Shaping a minibinder against a WGR domain-containing protein

The target is a WGR domain-containing protein from Aliarcobacter lanthieri, possibly a single domain of it, with this sequence: MTVVLKKSVNKNERYYNISILANLFGDYIVERIFGNTRYSSPTGHLKSIFTNKKEAYSYLEKILSSKIKKGYKIFSSSIDTNYEHKRNI

The starting design is a minibinder of 92 residues: SRRIPVRVDPDDLEDVLEKLSALAREYLNDDGVNFTLIQKSKNTFVLEIYRKGNKQIVRQMVSIVKKNKDDIGIEFLYPVSDEDDGGDDDDN

A model of the two together, with the target as the first chain:
Amino acid sequence: MTVVLKKSVNKNERYYNISILANLFGDYIVERIFGNTRYSSPTGHLKSIFTNKKEAYSYLEKILSSKIKKGYKIFSSSIDTNYEHKRNI
Amino acid sequence: SRRIPVRVDPDDLEDVLEKLSALAREYLNDDGVNFTLIQKSKNTFVLEIYRKGNKQIVRQMVSIVKKNKDDIGIEFLYPVSDEDDGGDDDDN
Repeated sequence: MTVVLKKSVNKNERYYNISILANLFGDYIVERIFGNTRYSSPTGHLKSIFTNKKEAYSYLEKILSSKIKKGYKIFSSSIDTNYEHKRNI
Repeated sequence: SRRIPVRVDPDDLEDVLEKLSALAREYLNDDGVNFTLIQKSKNTFVLEIYRKGNKQIVRQMVSIVKKNKDDIGIEFLYPVSDEDDGGDDDDN
């Protein structure tokens, strides 16, 4: 699952990419990549590791809620669930 | 109740990285500098710093805690070695 958020700030654009992935050991990794499109590299990378699925998704939802309240808009989102993709938003 | 440091919020971690990146870009004159934090526990992280071209220049275990609502501390604990980087422990 990956969500891209963007926010215009003055003459620049800020971006915030959030993803959640499961590894082979059953851990859930919430990864965040953020920065400003005027620079050649992201400002930062954050990886948080959870052993509980519910906790990982709650953490991701907390971040999304916070960014939307700060004026970020969802630019794109994708659900990375193999082929089994239900027609939901 | 105990006087235990408050866990750092997601936004606080971002603020730390924003400030570090701004300083590094200016000091190194390199807009390709980037920071990675890999959370290992509630308040401990591996901090990786890369220069342009994905050249790693720092790999450190750090502790990041919010000491109060206006004070976020970073403590450098110890270097993290790259054991997987070409090192074999062959029996002679």

The site centres on a target strand running from Thr43 to Ile49 and on the loop before it, Arg38 to Pro42. Tyr16, Arg32 and Phe34 lie on other strands of the target, and Lys67 lies in a helix. None of these binders has been made or assayed, so every structure and outcome below is computed.

Each round changes the current lead and is compared with it. The first lead is the starting design, which the model cannot place reliably on the target.

Round 1. Changing asparagine 34 to tyrosine and glutamine 39 to phenylalanine is predicted to be deleterious. Both positions lie in the binder's second strand, where polar amides give way to aromatic rings. Rings offer more surface to bury, but that helps only where a complementary surface awaits them. Neither design docks convincingly, so contacts cannot explain the decline. The starting design remains the lead.

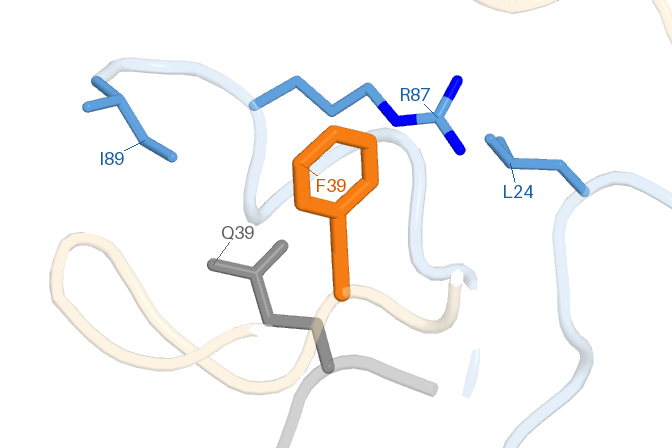
Glutamine 39 to phenylalanine near target Leu24, Arg87 and Ile89, with the old binder overlaid on the new pose; in all close-ups the old side chain is gray, the new one orange and the target's residues blue. Here and below, any dashes link polar atoms that lie close in one sampled model; some don't hold up in repeat predictions, and the text doesn't count them.

Round 2. With aspartate 11 to asparagine, aspartate 31 to methionine and glycine 32 to threonine, computed binding goes down. All three are loop positions in the binder. The set removes two negative charges and replaces a flexible glycine with a branched residue. The placement stays uncertain, and no single change can be blamed. None is kept.

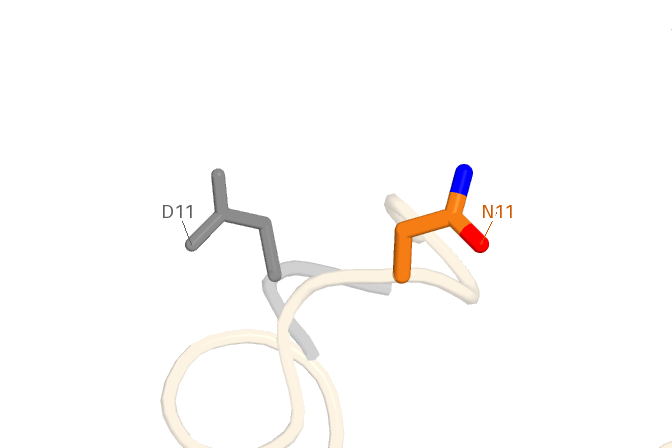
Aspartate 11 to asparagine, with the old binder overlaid on the new pose and no target residue close enough to draw.

Round 3. The combination of proline 10 to alanine, glycine 32 to serine and arginine 51 to lysine is predicted to be neutral. These binder loop changes are chemically mild: one relaxes the backbone, one restrains it a little, and one conserves a positive charge. There is still no trustworthy interface to inspect, and the lead stays as it is.

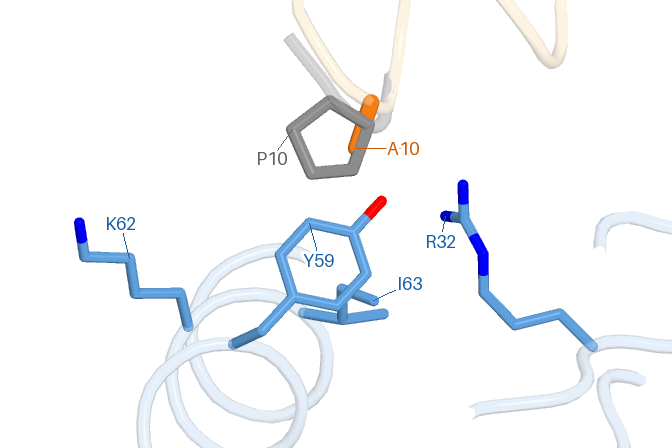
Proline 10 to alanine, shown with target Arg32, Tyr59, Lys62 and Ile63.

Round 4. A variant carrying glutamate 18 to aspartate and leucine 37 to isoleucine scores below the current lead. The first change shortens an acid in the binder's first helix, and aspartate generally favors helices less than glutamate does. The second moves the branch point of a hydrophobic side chain in the second strand. Without a settled binding mode the cause is unknown, and both are dropped.

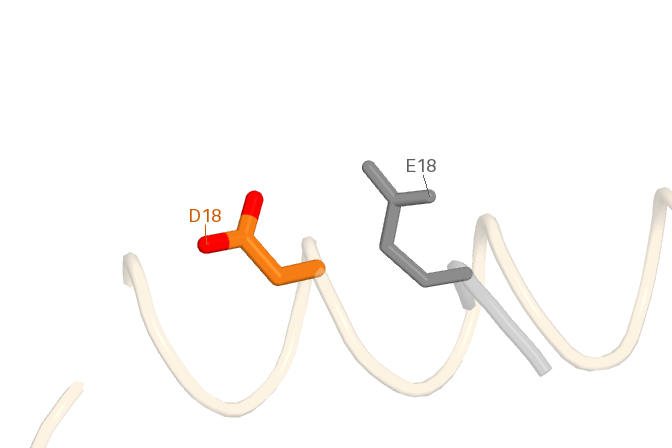
Glutamate 18 to aspartate, with the old binder overlaid on the new pose and no target residue within drawing range.

Round 5. Arginine 25 to tyrosine, asparagine 34 to valine and phenylalanine 35 to isoleucine are together predicted to be harmful. The binder's first helix loses a charge, and its second strand gains two beta-branched residues. Such residues usually suit strands, yet this variant finds no definite position on the target either. The starting design is retained.

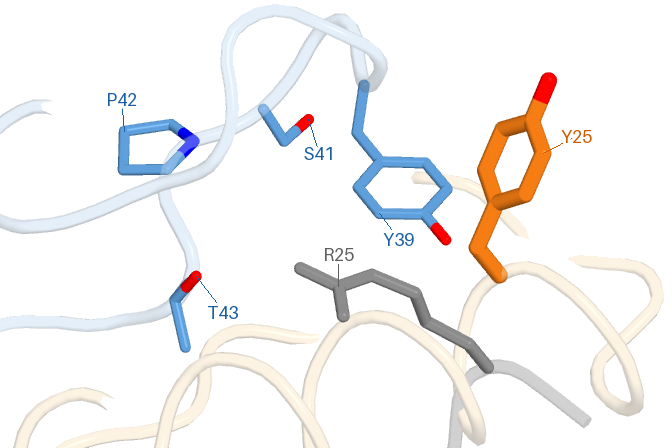
Arginine 25 to tyrosine, shown with target Tyr39, Ser41, Pro42 and Thr43.

Round 6. Pairing glycine 32 to threonine with isoleucine 64 to leucine is predicted to be beneficial. The model now places the binder with some confidence, and the backbone of its Thr32 forms a hydrogen bond to Ser41 in the target loop. Leu64, in the binder's second helix, makes no lasting contact with the target.

Threonine allows fewer backbone shapes than glycine, so it may steady the binder loop against the target. That is only an inference, since Leu64 could act through the binder's fold, and Thr32 also appeared in the unsuccessful set of round 2, where Asp11 and Asp31 were replaced. Both changes enter the new lead.

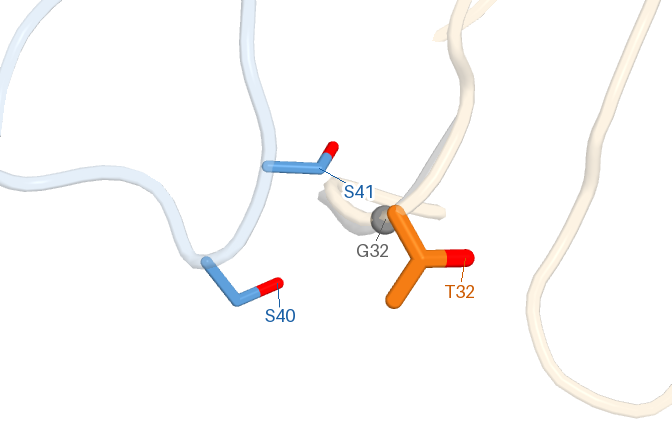
Glycine 32 to threonine beside target Ser40 and Ser41.

Round 7. On changing leucine 17 to valine and isoleucine 57 to lysine, computed binding goes up sharply. Binder Val17, in the first helix, rests against target Phe34, Gly44 and Leu46, just as the leucine did. Position 57, in the second helix, has no persistent target contact before or after.

The visible differences lie elsewhere. Binder Asp31 now presses against target Ser40 and hydrogen bonds to its backbone. Meanwhile binder Pro10 leaves target Tyr59, and binder Asp11 gives up its salt bridges to target Lys67 and Lys70. Perhaps the smaller valine lets the helix settle differently on this hydrophobic patch, although the effect of Lys57 cannot be separated out. Both are carried forward.

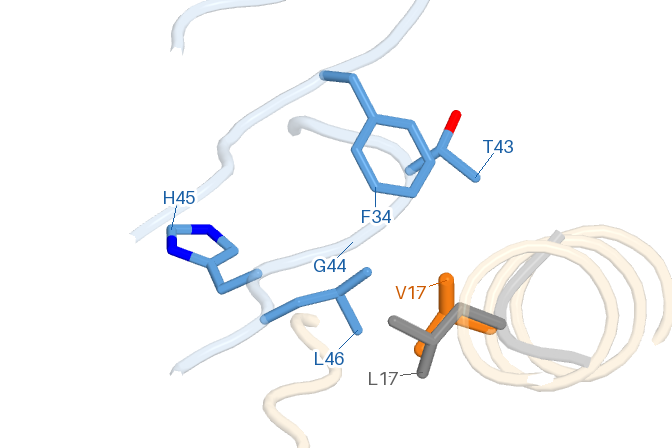
Leucine 17 to valine, with target Phe34, Thr43, Gly44, His45 and Leu46.

Round 8. Glutamate 14 to lysine with glutamate 18 to aspartate is predicted to be strongly deleterious. In the current lead, binder Glu14 reaches from the first helix to form salt bridges with target Arg32 and Lys67. It also hydrogen bonds to target Tyr16 and lies against that ring and Phe34. Binder Glu18 pairs with target Arg14 and touches Thr43.

The variant no longer docks reliably. A lysine at 14 would bring positive charge into a spot that is already positive, which is a plausible cause, though the shortened acid at 18 may contribute. The lead is unchanged.

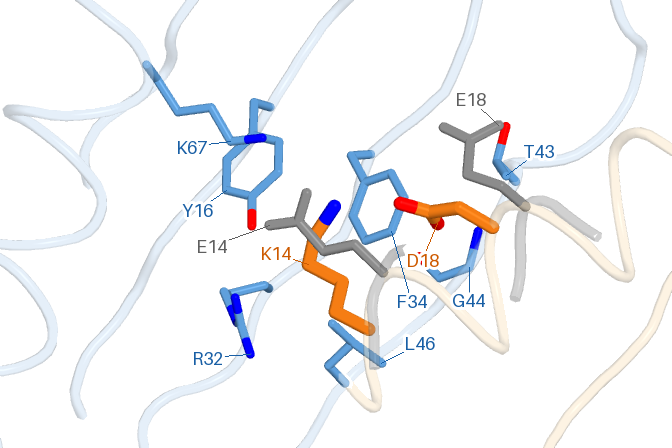
Glutamate 14 to lysine and glutamate 18 to aspartate, overlaid on the earlier pose, with target residues including Tyr16, Arg32, Phe34, Thr43 and Lys67.

Round 9. Aspartate 31 to tryptophan, made together with threonine 36 to serine, scores below the current lead. Binder Asp31 nestles against target Tyr39 and Ser40, hydrogen bonds to the side chain and backbone of Ser40, and shares a backbone hydrogen bond with Ser41. Tryptophan keeps only the contact with Tyr39. In the binder strand, Ser36 still touches target His45 as threonine did.

The surroundings also shift. Among the gains, binder Thr32 meets target Tyr39 and binder Asn34 bonds to the backbone of Pro42. Among the losses, binder Glu14 leaves Phe34 and Glu18 loses its salt bridge to Arg14. A large ring seems a poor substitute for a compact acid at this polar loop, and the pair is discarded.

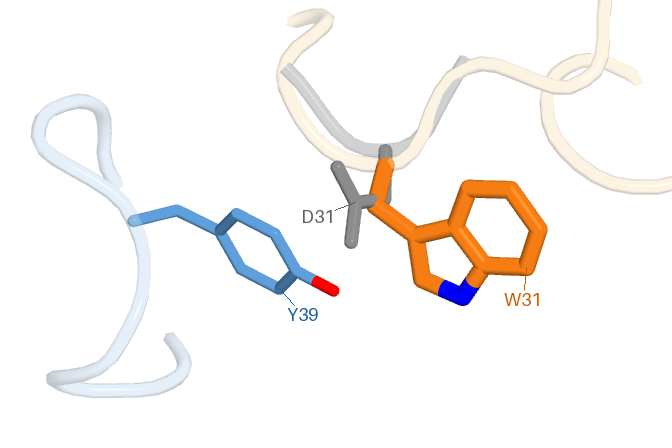
Aspartate 31 to tryptophan next to target Tyr39, with the old binder overlaid on the new pose.

Round 10. When glutamate 14 to lysine is combined with threonine 36 to isoleucine, computed binding goes down steeply. The model loses its defined placement, so neither the network around binder Glu14 nor the contact of position 36 with target His45 can be traced. Lys14 has now accompanied the same collapse with two different partners. That strengthens the inference that target Arg32 and Lys67 favor an acid here, without clearing Ile36. Neither change is kept.

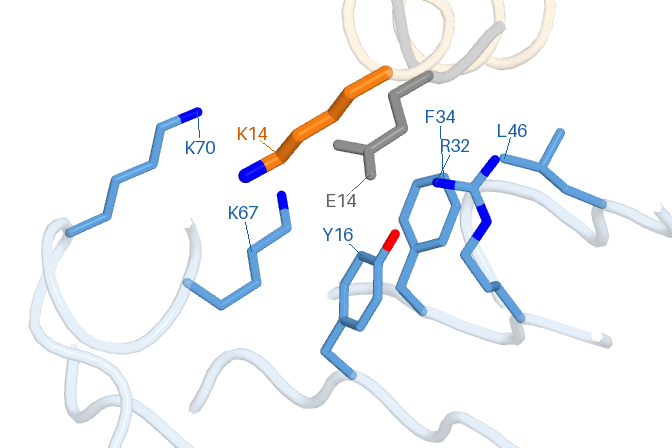
Glutamate 14 to lysine, overlaid on the earlier pose, with target Tyr16, Arg32, Phe34, Leu46, Lys67 and Lys70.

Round 11. The set of aspartate 31 to serine, phenylalanine 35 to leucine and leucine 37 to alanine is predicted to be very harmful. Binder Ser31 only grazes target Ser40 and Ser41. In the lead, binder Phe35 and Leu37 pair their backbones with the target strand, as neighbouring strands do in a sheet. Leu35 loses the backbone bond to His45, while Ala37 keeps its bonds to His45 and Lys47 but no longer reaches Leu46.

New contacts from binder Glu18 to target Phe34 and from binder Gln39 to target Ser48 do not compensate. Smaller side chains appear to loosen both the loop and the strand pairing. The lead stands.

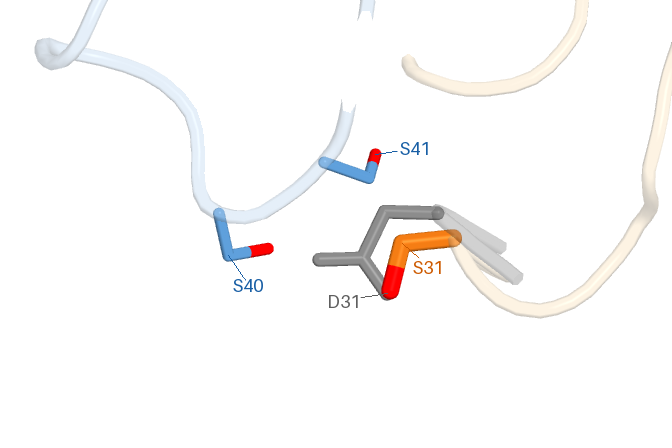
Aspartate 31 to serine near target Ser40 and Ser41, with the old binder overlaid on the new pose.

Round 12. Changing aspartate 31 to glutamate and glutamine 39 to asparagine yields a design that scores far below the current lead. Binder Glu31 still touches target Tyr39 and hydrogen bonds to Ser40 and Ser41, but it no longer sits snugly against Ser40. Binder Asn39 retains the backbone pairing with target Lys47, the contact with Ser48 and the bond to the backbone of Ile49, losing only its packing against Ile49.

Each change alters length by one carbon and preserves the functional group, so exact reach may matter. Still, these small contact losses do not fully explain so large a drop, especially as Trp31 lost more in round 9 with a milder result. Both changes are rejected.

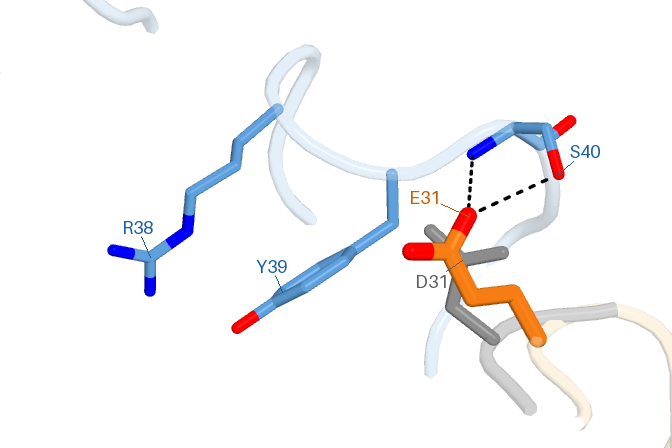
Aspartate 31 to glutamate, with target Arg38, Tyr39 and Ser40.

Round 13. Computed binding goes up with glutamate 18 to serine, valine 33 to phenylalanine and lysine 69 to tyrosine. Binder Ser18 gives up the salt bridge to target Arg14 and only brushes Phe34 and Thr43. Phe33, in the binder loop, lightly touches target Ser41 and Pro42, where valine just reached Ser41. Position 69, in the second helix, has no stable target contact in either form.

The contacts do not account for the gain, and no one change can claim it. The round does show that the salt bridge to Arg14 is dispensable in this combination. All three changes join the lead.

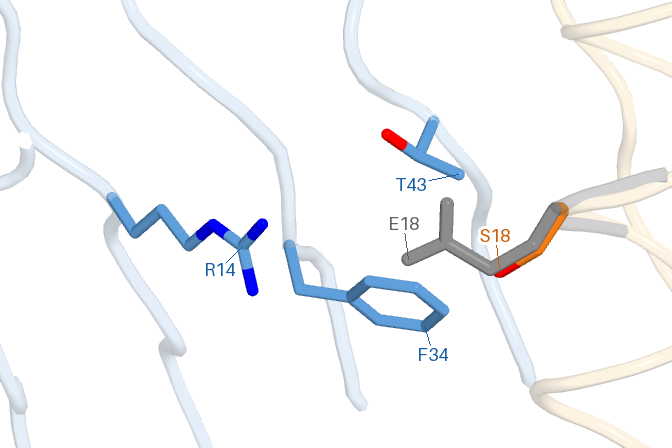
Glutamate 18 to serine, with target Arg14, Phe34 and Thr43.

Round 14. Serine 21 to tyrosine plus threonine 36 to glutamine is predicted to be severely deleterious. Binder Ser21, in the first helix, lies against target Thr43 and hydrogen bonds to its backbone, while binder Thr36 leans on target His45. The variant has no dependable binding mode. A serine that reaches the target backbone implies a close approach, so tyrosine probably does not fit, although Gln36 may share the blame. The lead is retained.

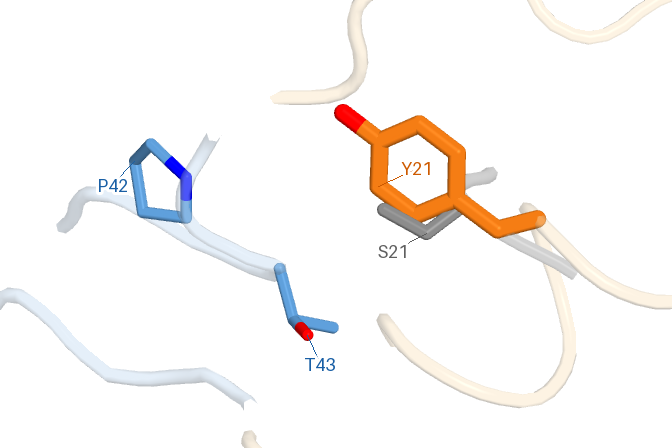
Serine 21 to tyrosine beside target Pro42 and Thr43.

Round 15. Arginine 25 to leucine, aspartate 31 to proline and threonine 36 to valine together send computed binding far down. Binder Arg25 extends from the first helix to lie against target Tyr39, a contact the shorter leucine fails to hold. Pro31 touches Tyr39 but, lacking both a carboxylate and a backbone NH, makes none of the bonds to Ser40 and Ser41. Val36 preserves the contact with target His45.

The helix also seems to slip: binder Val17 trades target Gly44 and Leu46 for Thr43, and binder Ser21 loses its hydrogen bond. Binder Thr32 and Asn34 pick up contacts with Tyr39 and Pro42, respectively, but the weakened hold on the target loop likely outweighs them. Nothing is carried forward.

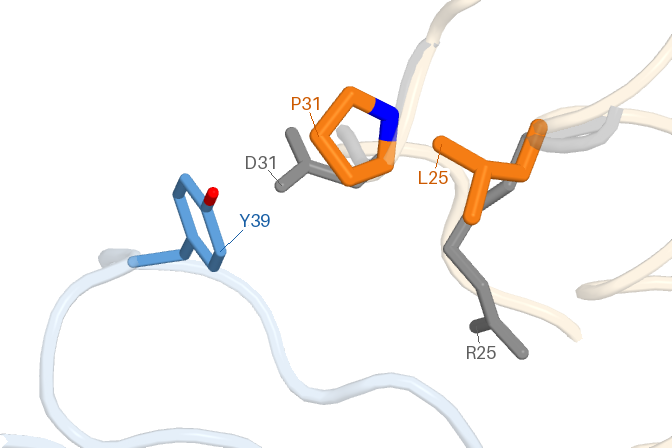
Aspartate 31 to proline and arginine 25 to leucine near target Tyr39, with the old binder overlaid on the new pose.

Round 16. A design with phenylalanine 35 to lysine and leucine 37 to alanine scores far below the current lead. These binder residues had paired with the target backbone at His45 and Lys47, with Leu37 also covering Leu46, and the variant cannot be placed with confidence. Lysine and alanine can make the same backbone bonds in principle. As in round 11, the result suggests that the large hydrophobic side chains help hold the strand in position. The lead does not change.

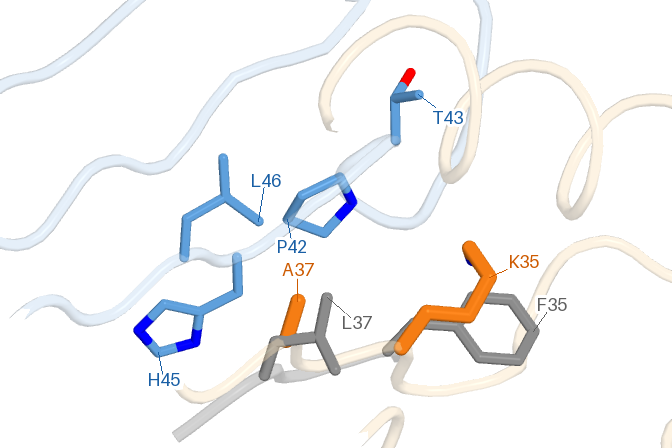
Leucine 37 to alanine and phenylalanine 35 to lysine, with target Pro42, Thr43, His45 and Leu46.

Round 17. Making aspartate 31 to lysine alongside phenylalanine 35 to serine is predicted to be highly harmful. The docking again becomes uncertain. Binder Lys31 reverses the charge facing target Ser40, close to Arg38, and binder Ser35 strips a large ring from the strand that pairs with His45. Either could be responsible, and both are set aside.

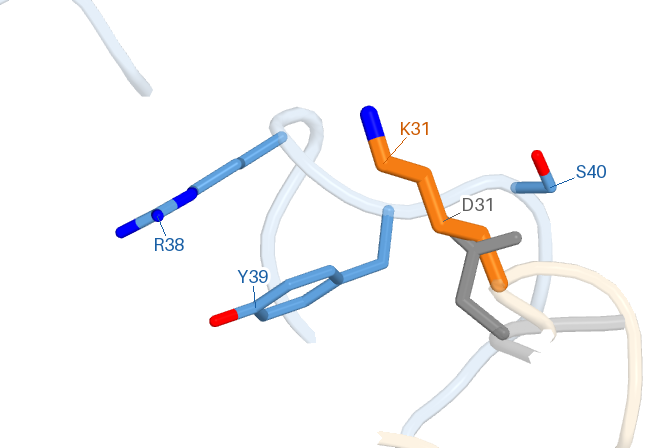
Aspartate 31 to lysine, overlaid on the earlier pose, with target Arg38, Tyr39 and Ser40.

The best design overall is the lead from round 13. It carries Val17, Ser18, Thr32, Phe33, Lys57, Leu64 and Tyr69, has a confidently modelled interface, and is predicted to bind far better than the start.

Its sequence is: SRRIPVRVDPDDLEDVVSKLSALAREYLNDDTFNFTLIQKSKNTFVLEIYRKGNKQKVRQMVSLVKKNYDDIGIEFLYPVSDEDDGGDDDDN

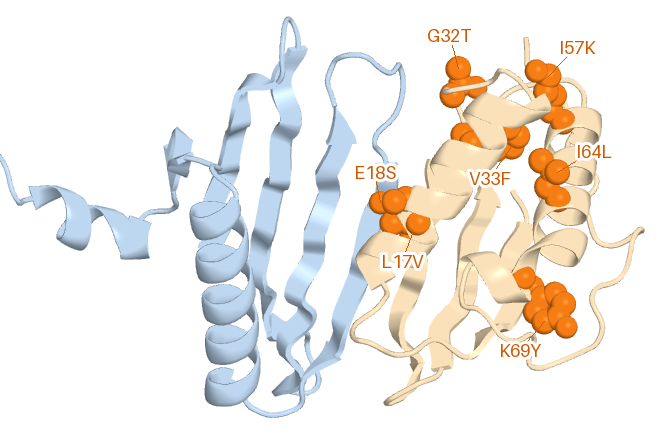
The whole final complex, with the target in pale blue, the binder in pale orange and the side chains that differ from the start as orange spheres.

What this target wants, according to the predictions, is a binder that engages its strand, its loop and the adjoining face together. Because changes always came in groups, preferences at single positions remain inferences.

Along the target strand from His45 to Ile49, the predictions favor backbone pairing through binder positions 35, 37 and 39. The favored strand has large hydrophobic residues at Phe35 and Leu37, Thr36 against target His45, Ile38 against target Lys47, and a glutamine at 39 long enough to lie against Ile49.

On the binder's first helix, they favor an acid at 14 facing target Arg32, Lys67 and Tyr16. Hydrophobic Leu13 and compact Val17 cover target Leu46, with Val17 also meeting Phe34 and Gly44, and a small hydroxyl side chain at 21 reaches the backbone of Thr43. At the target loop, they favor binder Arg25 against Tyr39, aspartate at 31 for Ser40 and Ser41, and Thr32 beside it.

The predictions argue against a positive charge at binder position 14, bulk at 21, and smaller or polar residues in place of Phe35 and Leu37. They also argue against replacing Asp31, since every variant that did so scored lower, even the one with glutamate.